User: The target is a TetR/AcrR family transcriptional repressor of the nem operon, from Pseudoteredinibacter.

Its sequence is: MARPRQFDREAAVMVAMNEFWQKGYSGVSVKSLCERLSITRSSFYNSFESLDALFEESMNLYLSHNPMQQLQDEDIPANEAIRNCFRVLCRLRAKDKLHRGCLIINTLNEGSAMPKATAQALESKIDNAIHALEAAVERAKKEKLIDRKQNSRALALCLQSLATGINTLSTQVHDEAELWGIADTTLSGLGF

The starting design, a 64-residue minibinder, is: MSEEEKEKAEKKYELFKSYMKIVGIIDELSEDLKKLFIAEFEAGDDKEAKKKIRKKMFKILAKM

This is the structural model for those sequences.
Amino acid sequence: MARPRQFDREAAVMVAMNEFWQKGYSGVSVKSLCERLSITRSSFYNSFESLDALFEESMNLYLSHNPMQQLQDEDIPANEAIRNCFRVLCRLRAKDKLHRGCLIINTLNEGSAMPKATAQALESKIDNAIHALEAAVERAKKEKLIDRKQNSRALALCLQSLATGINTLSTQVHDEAELWGIADTTLSGLGF
Amino acid sequence: MSEEEKEKAEKKYELFKSYMKIVGIIDELSEDLKKLFIAEFEAGDDKEAKKKIRKKMFKILAKM
């Protein structure tokens, strides 16, 4: 019986995402993915335009469960949305038994050569995270939860730096309470 | 089970295992989270259903 086309493709993107996350951008090839998926190179190119197109899909899949989605939850106060984002981040990183950190930040720090379009797609993911954080800070101001005179961009960059630090440290600090202690201390100091 | 069926089952298992690694914590947390992750996978192309499911997931994760 033929496999459902969409199911097989989604599963292949999941495998690719894990390979990129674990081995790095430069550690994954069409050959290695074909071996992992038990498919031919011809079958690979029937499903995917290129390895880099698949890398972008992998980043999007990784981000589909990004705790920062909570920043858009207007059913709760903005400071609570921000705090929940970091609480879930710390929890997920502590429970990742491979302690891989963040696919996006890891790839940015890897410094591997990549096509300009791929590099721009990678950089846009960080830009989008900063913009989401800035919007949440603006909401916190509107809700009178923080000082309206504070610089929203600067606070967003502080929050992004906190997320980056937690993700990077999570490769060595595996205890959820220690990771959350970093976030809780920093967020409280910023007024969240 | 034929060799063809065994190979197909092994491929499905590897793909499912990779999906479980994305979510990382289904078997360690709760049956409710497992059900939500499975529902998200089964929702396919329905972006609005996936958003609602993810919102529920994050509320559970934040309160644990």

What is the binding site like?

Advisor: It is mostly helical, with adjoining loops. Binder Phe58 lies against the target stretch from His65 to Gln70 and against Val88, while binder Glu40 hydrogen bonds to target His65. Other contacts reach target Ala11, Met14, Arg91 and several charged residues. All structures and effects here come from computational prediction, and none from binding measurements. Each variant is compared with its parent, the best design up to that point.

User: Claim: the M64A variant and the parent bind about equally. True or false?

Advisor: True, they are predicted to bind about equally. The binder's terminal Met64 rests against target Arg91, whereas alanine hydrogen bonds to it through the backbone. The long side chain seems dispensable, but the parent stays.

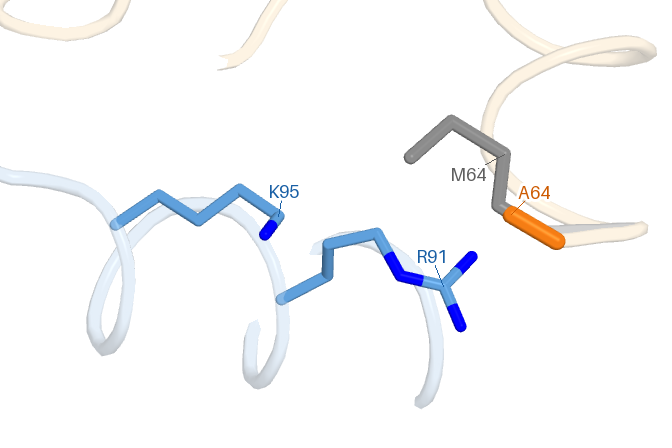
M64A beside target Arg91 and Lys95, with the old side chain gray, the new one orange and target residues blue. Only one of the repeated predictions is pictured each time, with dashes for its possible hydrogen bonds; the text counts only contacts that most of the models share.

User: Do K21N, E40R and F58M together compromise binding?

Advisor: Yes, predicted binding weakens, so they are dropped. In the parent, Lys21 grazes target Asn18 and Arg100, Glu40 bonds to target His65, and Phe58 covers the patch around target Pro67. The variant cannot be placed reliably, and no single mutation can be blamed.

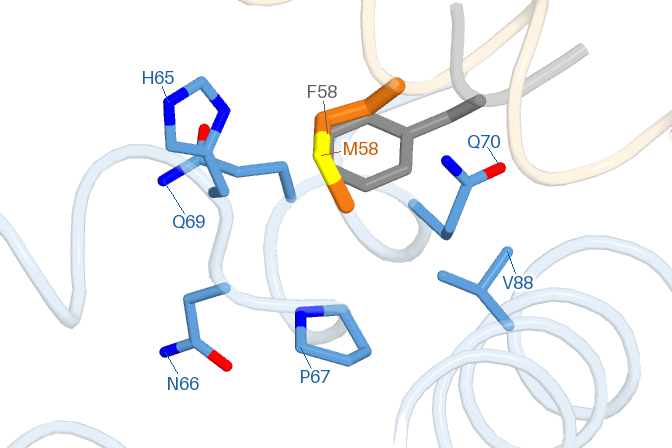
F58M with target His65, Pro67, Gln69 and Val88.

User: What's the effect of M64L on binding?

Advisor: Negative, as modelled, so Met64 stays. Methionine lies against target Arg91, but leucine yields no dependable arrangement. Since alanine is tolerated, leucine's branched bulk may be the difficulty.

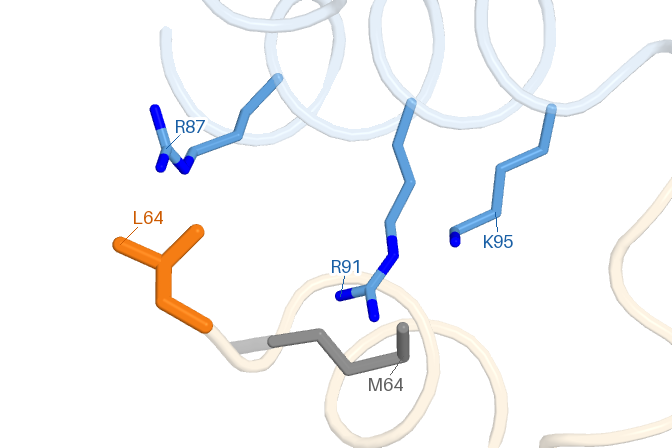
M64L near target Arg87, Arg91 and Lys95.

User: Claim: F58Y binds about as well as the parent. True or false?

Advisor: False; it is predicted to bind worse and is set aside. Binder Phe58 nestles among target Pro67, Val88 and their neighbours, while the tyrosine variant's placement is uncertain. Perhaps the added hydroxyl must shed water without finding a partner.

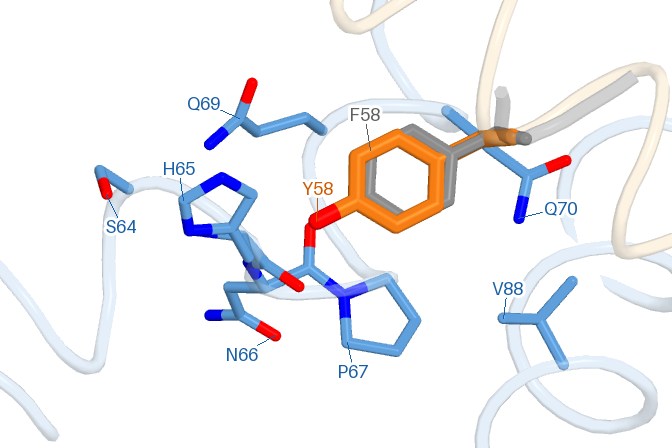
F58Y among target His65, Asn66, Pro67 and Val88.

User: Does I25P compromise binding relative to the parent?

Advisor: No, it's a predicted improvement and becomes the parent. Ile25, in a binder loop, touches target Lys95. Proline makes no lasting contact at this stage, though binder Met64 gains a backbone hydrogen bond to target Arg91. Proline restricts the backbone, so it may help by shaping the loop.

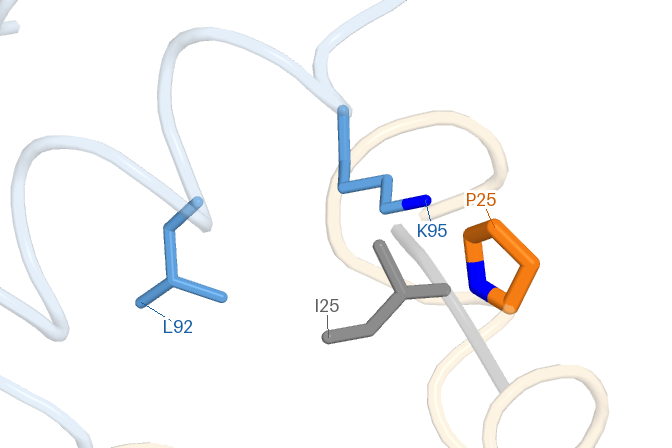
I25P near target Leu92 and Lys95.

User: What's the effect of G24L, F58W and M64A together?

Advisor: Positive, by prediction, and all three carry forward. Binder Leu24 reaches target Leu92, where glycine has no stable contact. Trp58, in the third helix, keeps phenylalanine's packing partners and adds a hydrogen bond to target Gln69. Ala64 only brushes target Arg91, giving up methionine's packing and backbone bond.

The binder also shifts. Its Leu15, Ser18 and Tyr19 gain contacts with target Glu10, Met14 and Met17 respectively, while its Tyr19 leaves target Val15 and its Phe41 leaves target Met14. Extra nonpolar burial may help, but the credit cannot be divided.

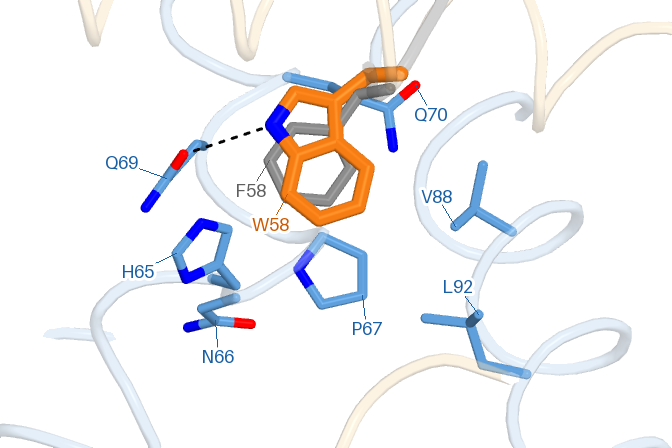
F58W with target His65, Pro67, Gln69, Val88 and Leu92.

User: Claim: the variant with L15H, Y19V and E28N binds about like the parent. True or false?

Advisor: False; computed binding is worse, and the parent stays. Binder Leu15 covers target Glu10, Ala11 and Met14, contacts histidine loses. Binder Tyr19 lies against target Met14, Met17, Leu61 and His65, hydrogen bonding to Ser64, His65 and the Leu61 backbone, whereas valine hardly reaches Met14. Asn28 forfeits Glu28's salt bridge to target Lys95, and binder Ile22 loses target Trp21 and Arg100. The first helix appears to loosen, though the mutations' separate roles are unknown.

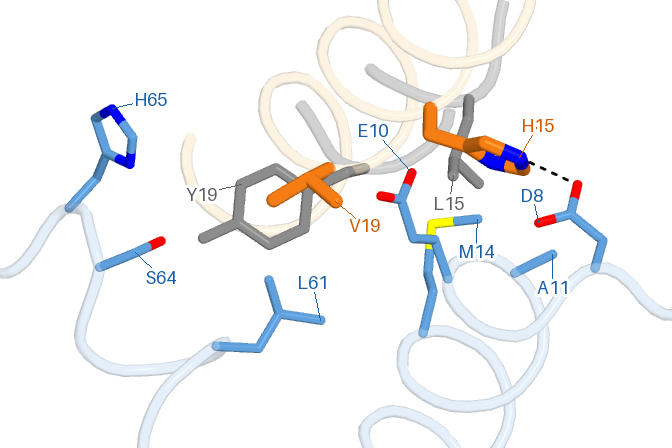
Y19V and L15H with target Glu10, Ala11, Met14 and His65.

User: Does E40R alone compromise binding?

Advisor: Yes, severely in the prediction, so it is rejected. Glu40, in the binder's second helix, touches and hydrogen bonds to target His65. With arginine, no trustworthy complex emerges. A long, positive hydrogen-bond donor is probably a poor substitute for a carboxylate acceptor here.

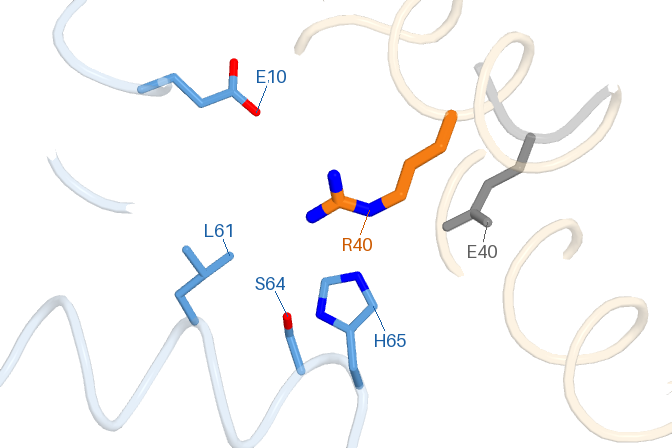
E40R near target Glu10, Ser64 and His65.

User: What's the effect of I22L?

Advisor: Positive, as computed, making this the parent. Binder residue 22 keeps its contacts with target Met14 and Asn18 and its backbone bond to Arg100, but trades Trp21 for Met17. Moving the branch away from the backbone may suit both this surface and the binder's first helix.

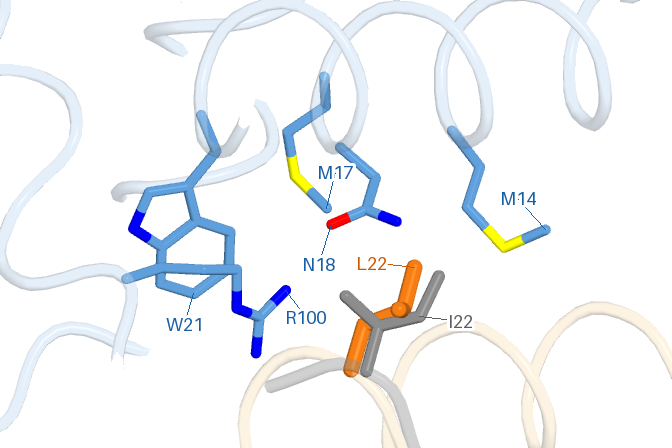
I22L among target Met14, Met17, Asn18, Trp21 and Arg100.

User: Claim: the binder's L61I leaves binding about the same. True or false?

Advisor: False; it is expected to bind better and is kept. Both residues lean on target Val88 and bond through the backbone to Arg91. Elsewhere, binder Lys12 gains a salt bridge with target Glu10, and binder Ala62 a backbone hydrogen bond to target Arg91. The new shape may subtly adjust how the binder sits.

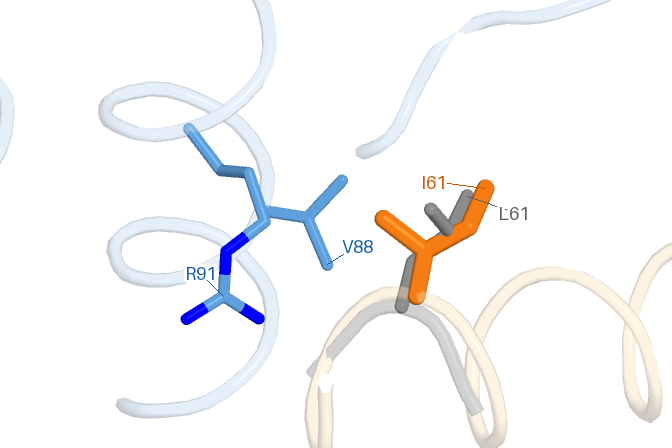
L61I beside target Val88 and Arg91.

User: Do Y19F, K51A and I61V compromise binding?

Advisor: No, predicted binding matches the parent, which is retained. Binder Phe19 preserves tyrosine's packing without its hydrogen bonds, Ala51 loses only a faint contact with target Gln72, and Val61 keeps isoleucine's contacts. The ring at 19 may matter more than its hydroxyl, although a new hydrogen bond from binder Arg54 to target Gln69 could mask a loss.

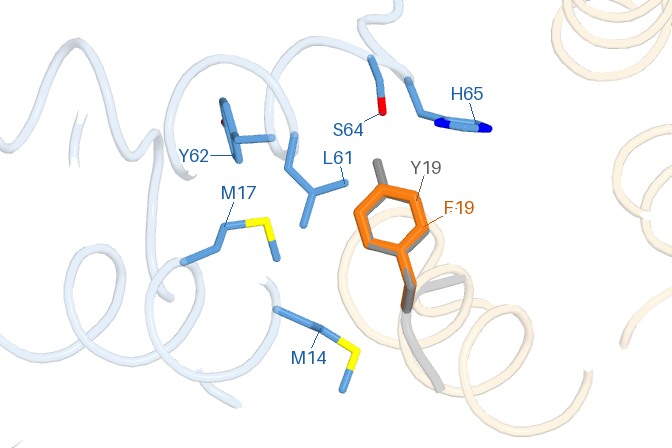
Y19F with target Met14, Met17, Leu61, Ser64 and His65.

User: How do A9L, S18E and E42L affect binding?

Advisor: Positively, in the prediction, and all three join the parent. Binder positions 9 and 42 have no persistent target contact before or after, and Glu18 touches target Met14 as serine does. The contacts don't explain this gain.

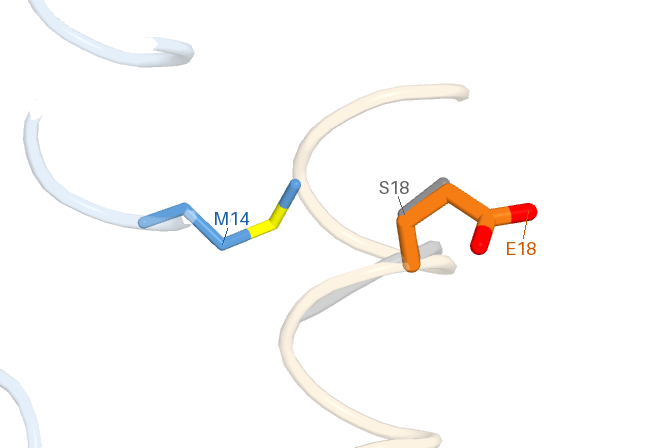
S18E beside target Met14.

User: Claim: L22Q and the parent bind about equally. True or false?

Advisor: True, as modelled, and Leu22 stays. Glutamine gives up leucine's packing against target Met14 and Met17, but still touches Asn18 and hydrogen bonds to Arg100. Polar contact may offset the lost hydrophobic surface at this mixed patch.

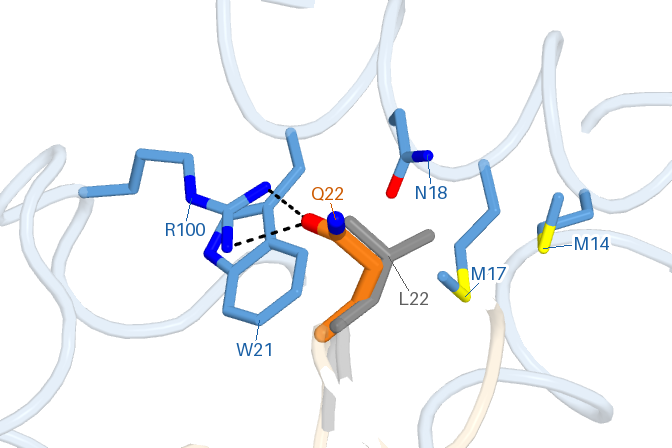
L22Q among target Met14, Met17, Asn18 and Arg100.

User: Does E40A compromise binding?

Advisor: Yes, predicted binding is far worse, so Glu40 remains. Alanine loses the hydrogen bond to target His65, and a new bond between binder Arg54 and target Gln69 does not make up for it. Both a small and a large replacement fare badly, suggesting that the carboxylate itself matters.

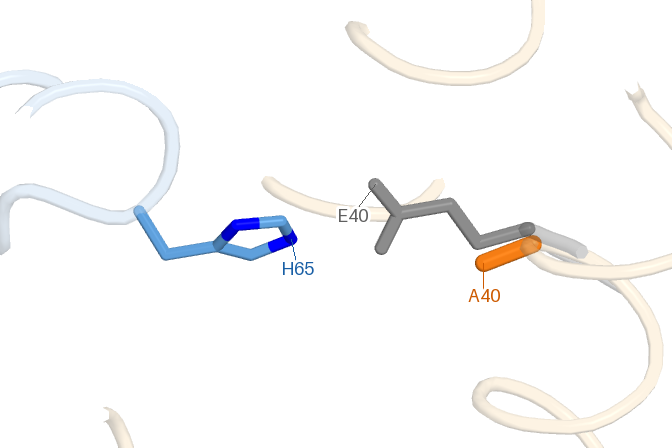
E40A beside target His65.

User: What's the effect of K55Y?

Advisor: Neutral, by prediction, leaving the parent unchanged. Binder Lys55 forms salt bridges with target Asp73 and Asp75, while tyrosine keeps only the packing against Asp73. Binder Tyr19 also loses target Met14, and Trp58 its bond to target Gln69. These salt bridges may add little, perhaps because water competes for the charges.

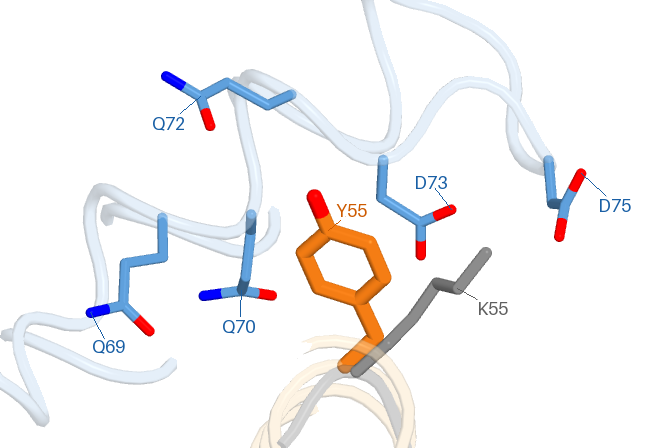
K55Y near target Gln69, Asp73 and Asp75.

User: Claim: L24A binds about as well as the parent. True or false?

Advisor: False; modelled binding is worse, so Leu24 is retained. Alanine still touches target Leu92, but neighbouring binder Ile26 no longer does. The larger leucine probably holds together a small hydrophobic cluster between the loop and the target.

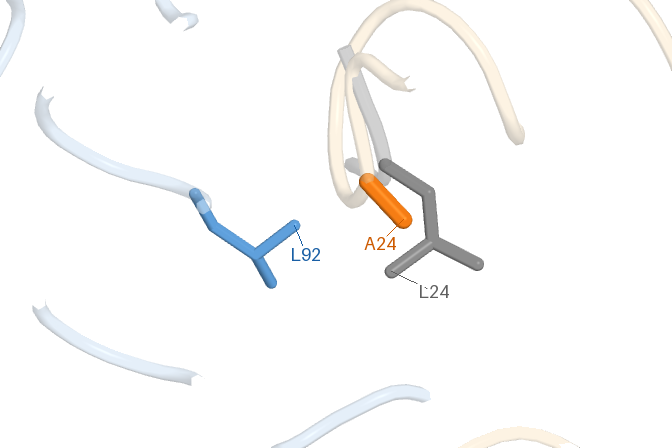
L24A beside target Leu92.

User: Does R54E compromise binding relative to the parent?

Advisor: Yes, it is predicted to, and it is discarded. Binder Arg54 hydrogen bonds to the backbone of target Ser64 and lies against His65. Glutamate still touches His65 and bonds to it instead, while binder Tyr19 loses target Met14 and binder Val23 loses His65. A carboxylate cannot replace arginine as a donor, which may unsettle the nearby packing.

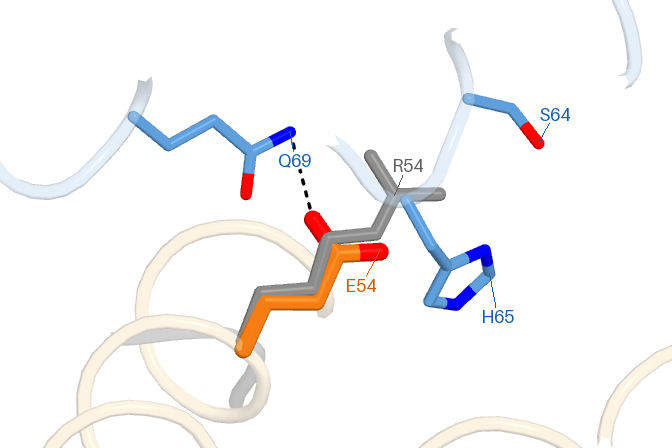
R54E with target Ser64, His65 and Gln69.

User: What's the effect of K11L, L24E and A62Q?

Advisor: Negative, and strongly so in the prediction; none is kept. In the parent, Lys11 has no regular target partner, Leu24 meets target Leu92, and Ala62 sits against target Asn84 with a backbone bond to Arg91. The variant has no reliable placement. Charge beside Leu92 or crowding near Asn84 could be responsible, but neither is isolated.

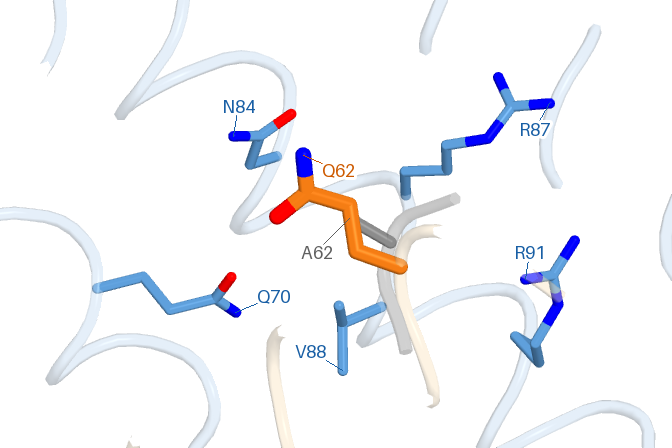
A62Q near target Asn84, Arg87, Val88 and Arg91.

User: Which design comes out best overall?

Advisor: The one carrying A9L, S18E, I22L, G24L, I25P, E42L, F58W, L61I and M64A. It is predicted to bind far better than the start, with a confidently modelled interface.

Its sequence is: MSEEEKEKLEKKYELFKEYMKLVLPIDELSEDLKKLFIAEFLAGDDKEAKKKIRKKMWKIIAKA

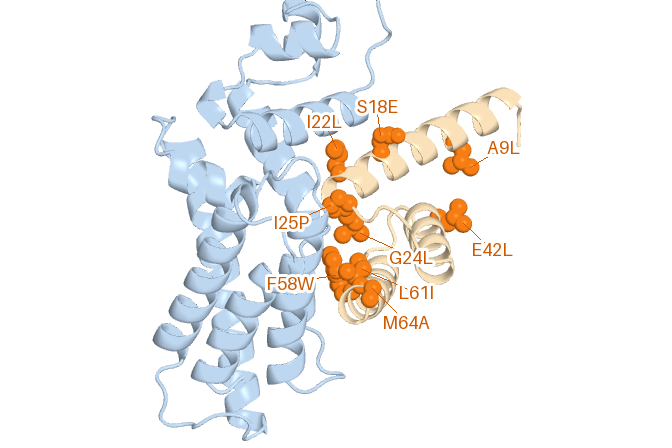
The whole final complex, with the target pale blue, the binder pale orange and side chains that differ from the start as orange spheres.

User: What does this target want from a binder?

Advisor: The predictions favor a binder that surrounds target His65, with glutamate at binder position 40 hydrogen bonding to it and arginine at 54 reaching the adjacent Ser64 backbone. Aromatic rings flank it: tyrosine, or possibly phenylalanine, at 19, and tryptophan at 58, although tryptophan's benefit appears only alongside other mutations.

Around that centre, they favor well-fitted hydrophobic side chains: binder Leu15 and Leu22 by target Met14, Leu24 against target Leu92, and Ile61 against target Val88, with proline at 25 in the loop. There is some latitude, since glutamine at 22, tyrosine at 55 and alanine at 64 each leave predicted binding about level.

They argue most strongly against replacing Glu40 and against the combination of K11L, L24E and A62Q. They also disfavor reversing the charge at 54, shrinking Leu24, placing tyrosine at 58 or leucine at 64, and stripping the contacts at 15, 19 and 28 together.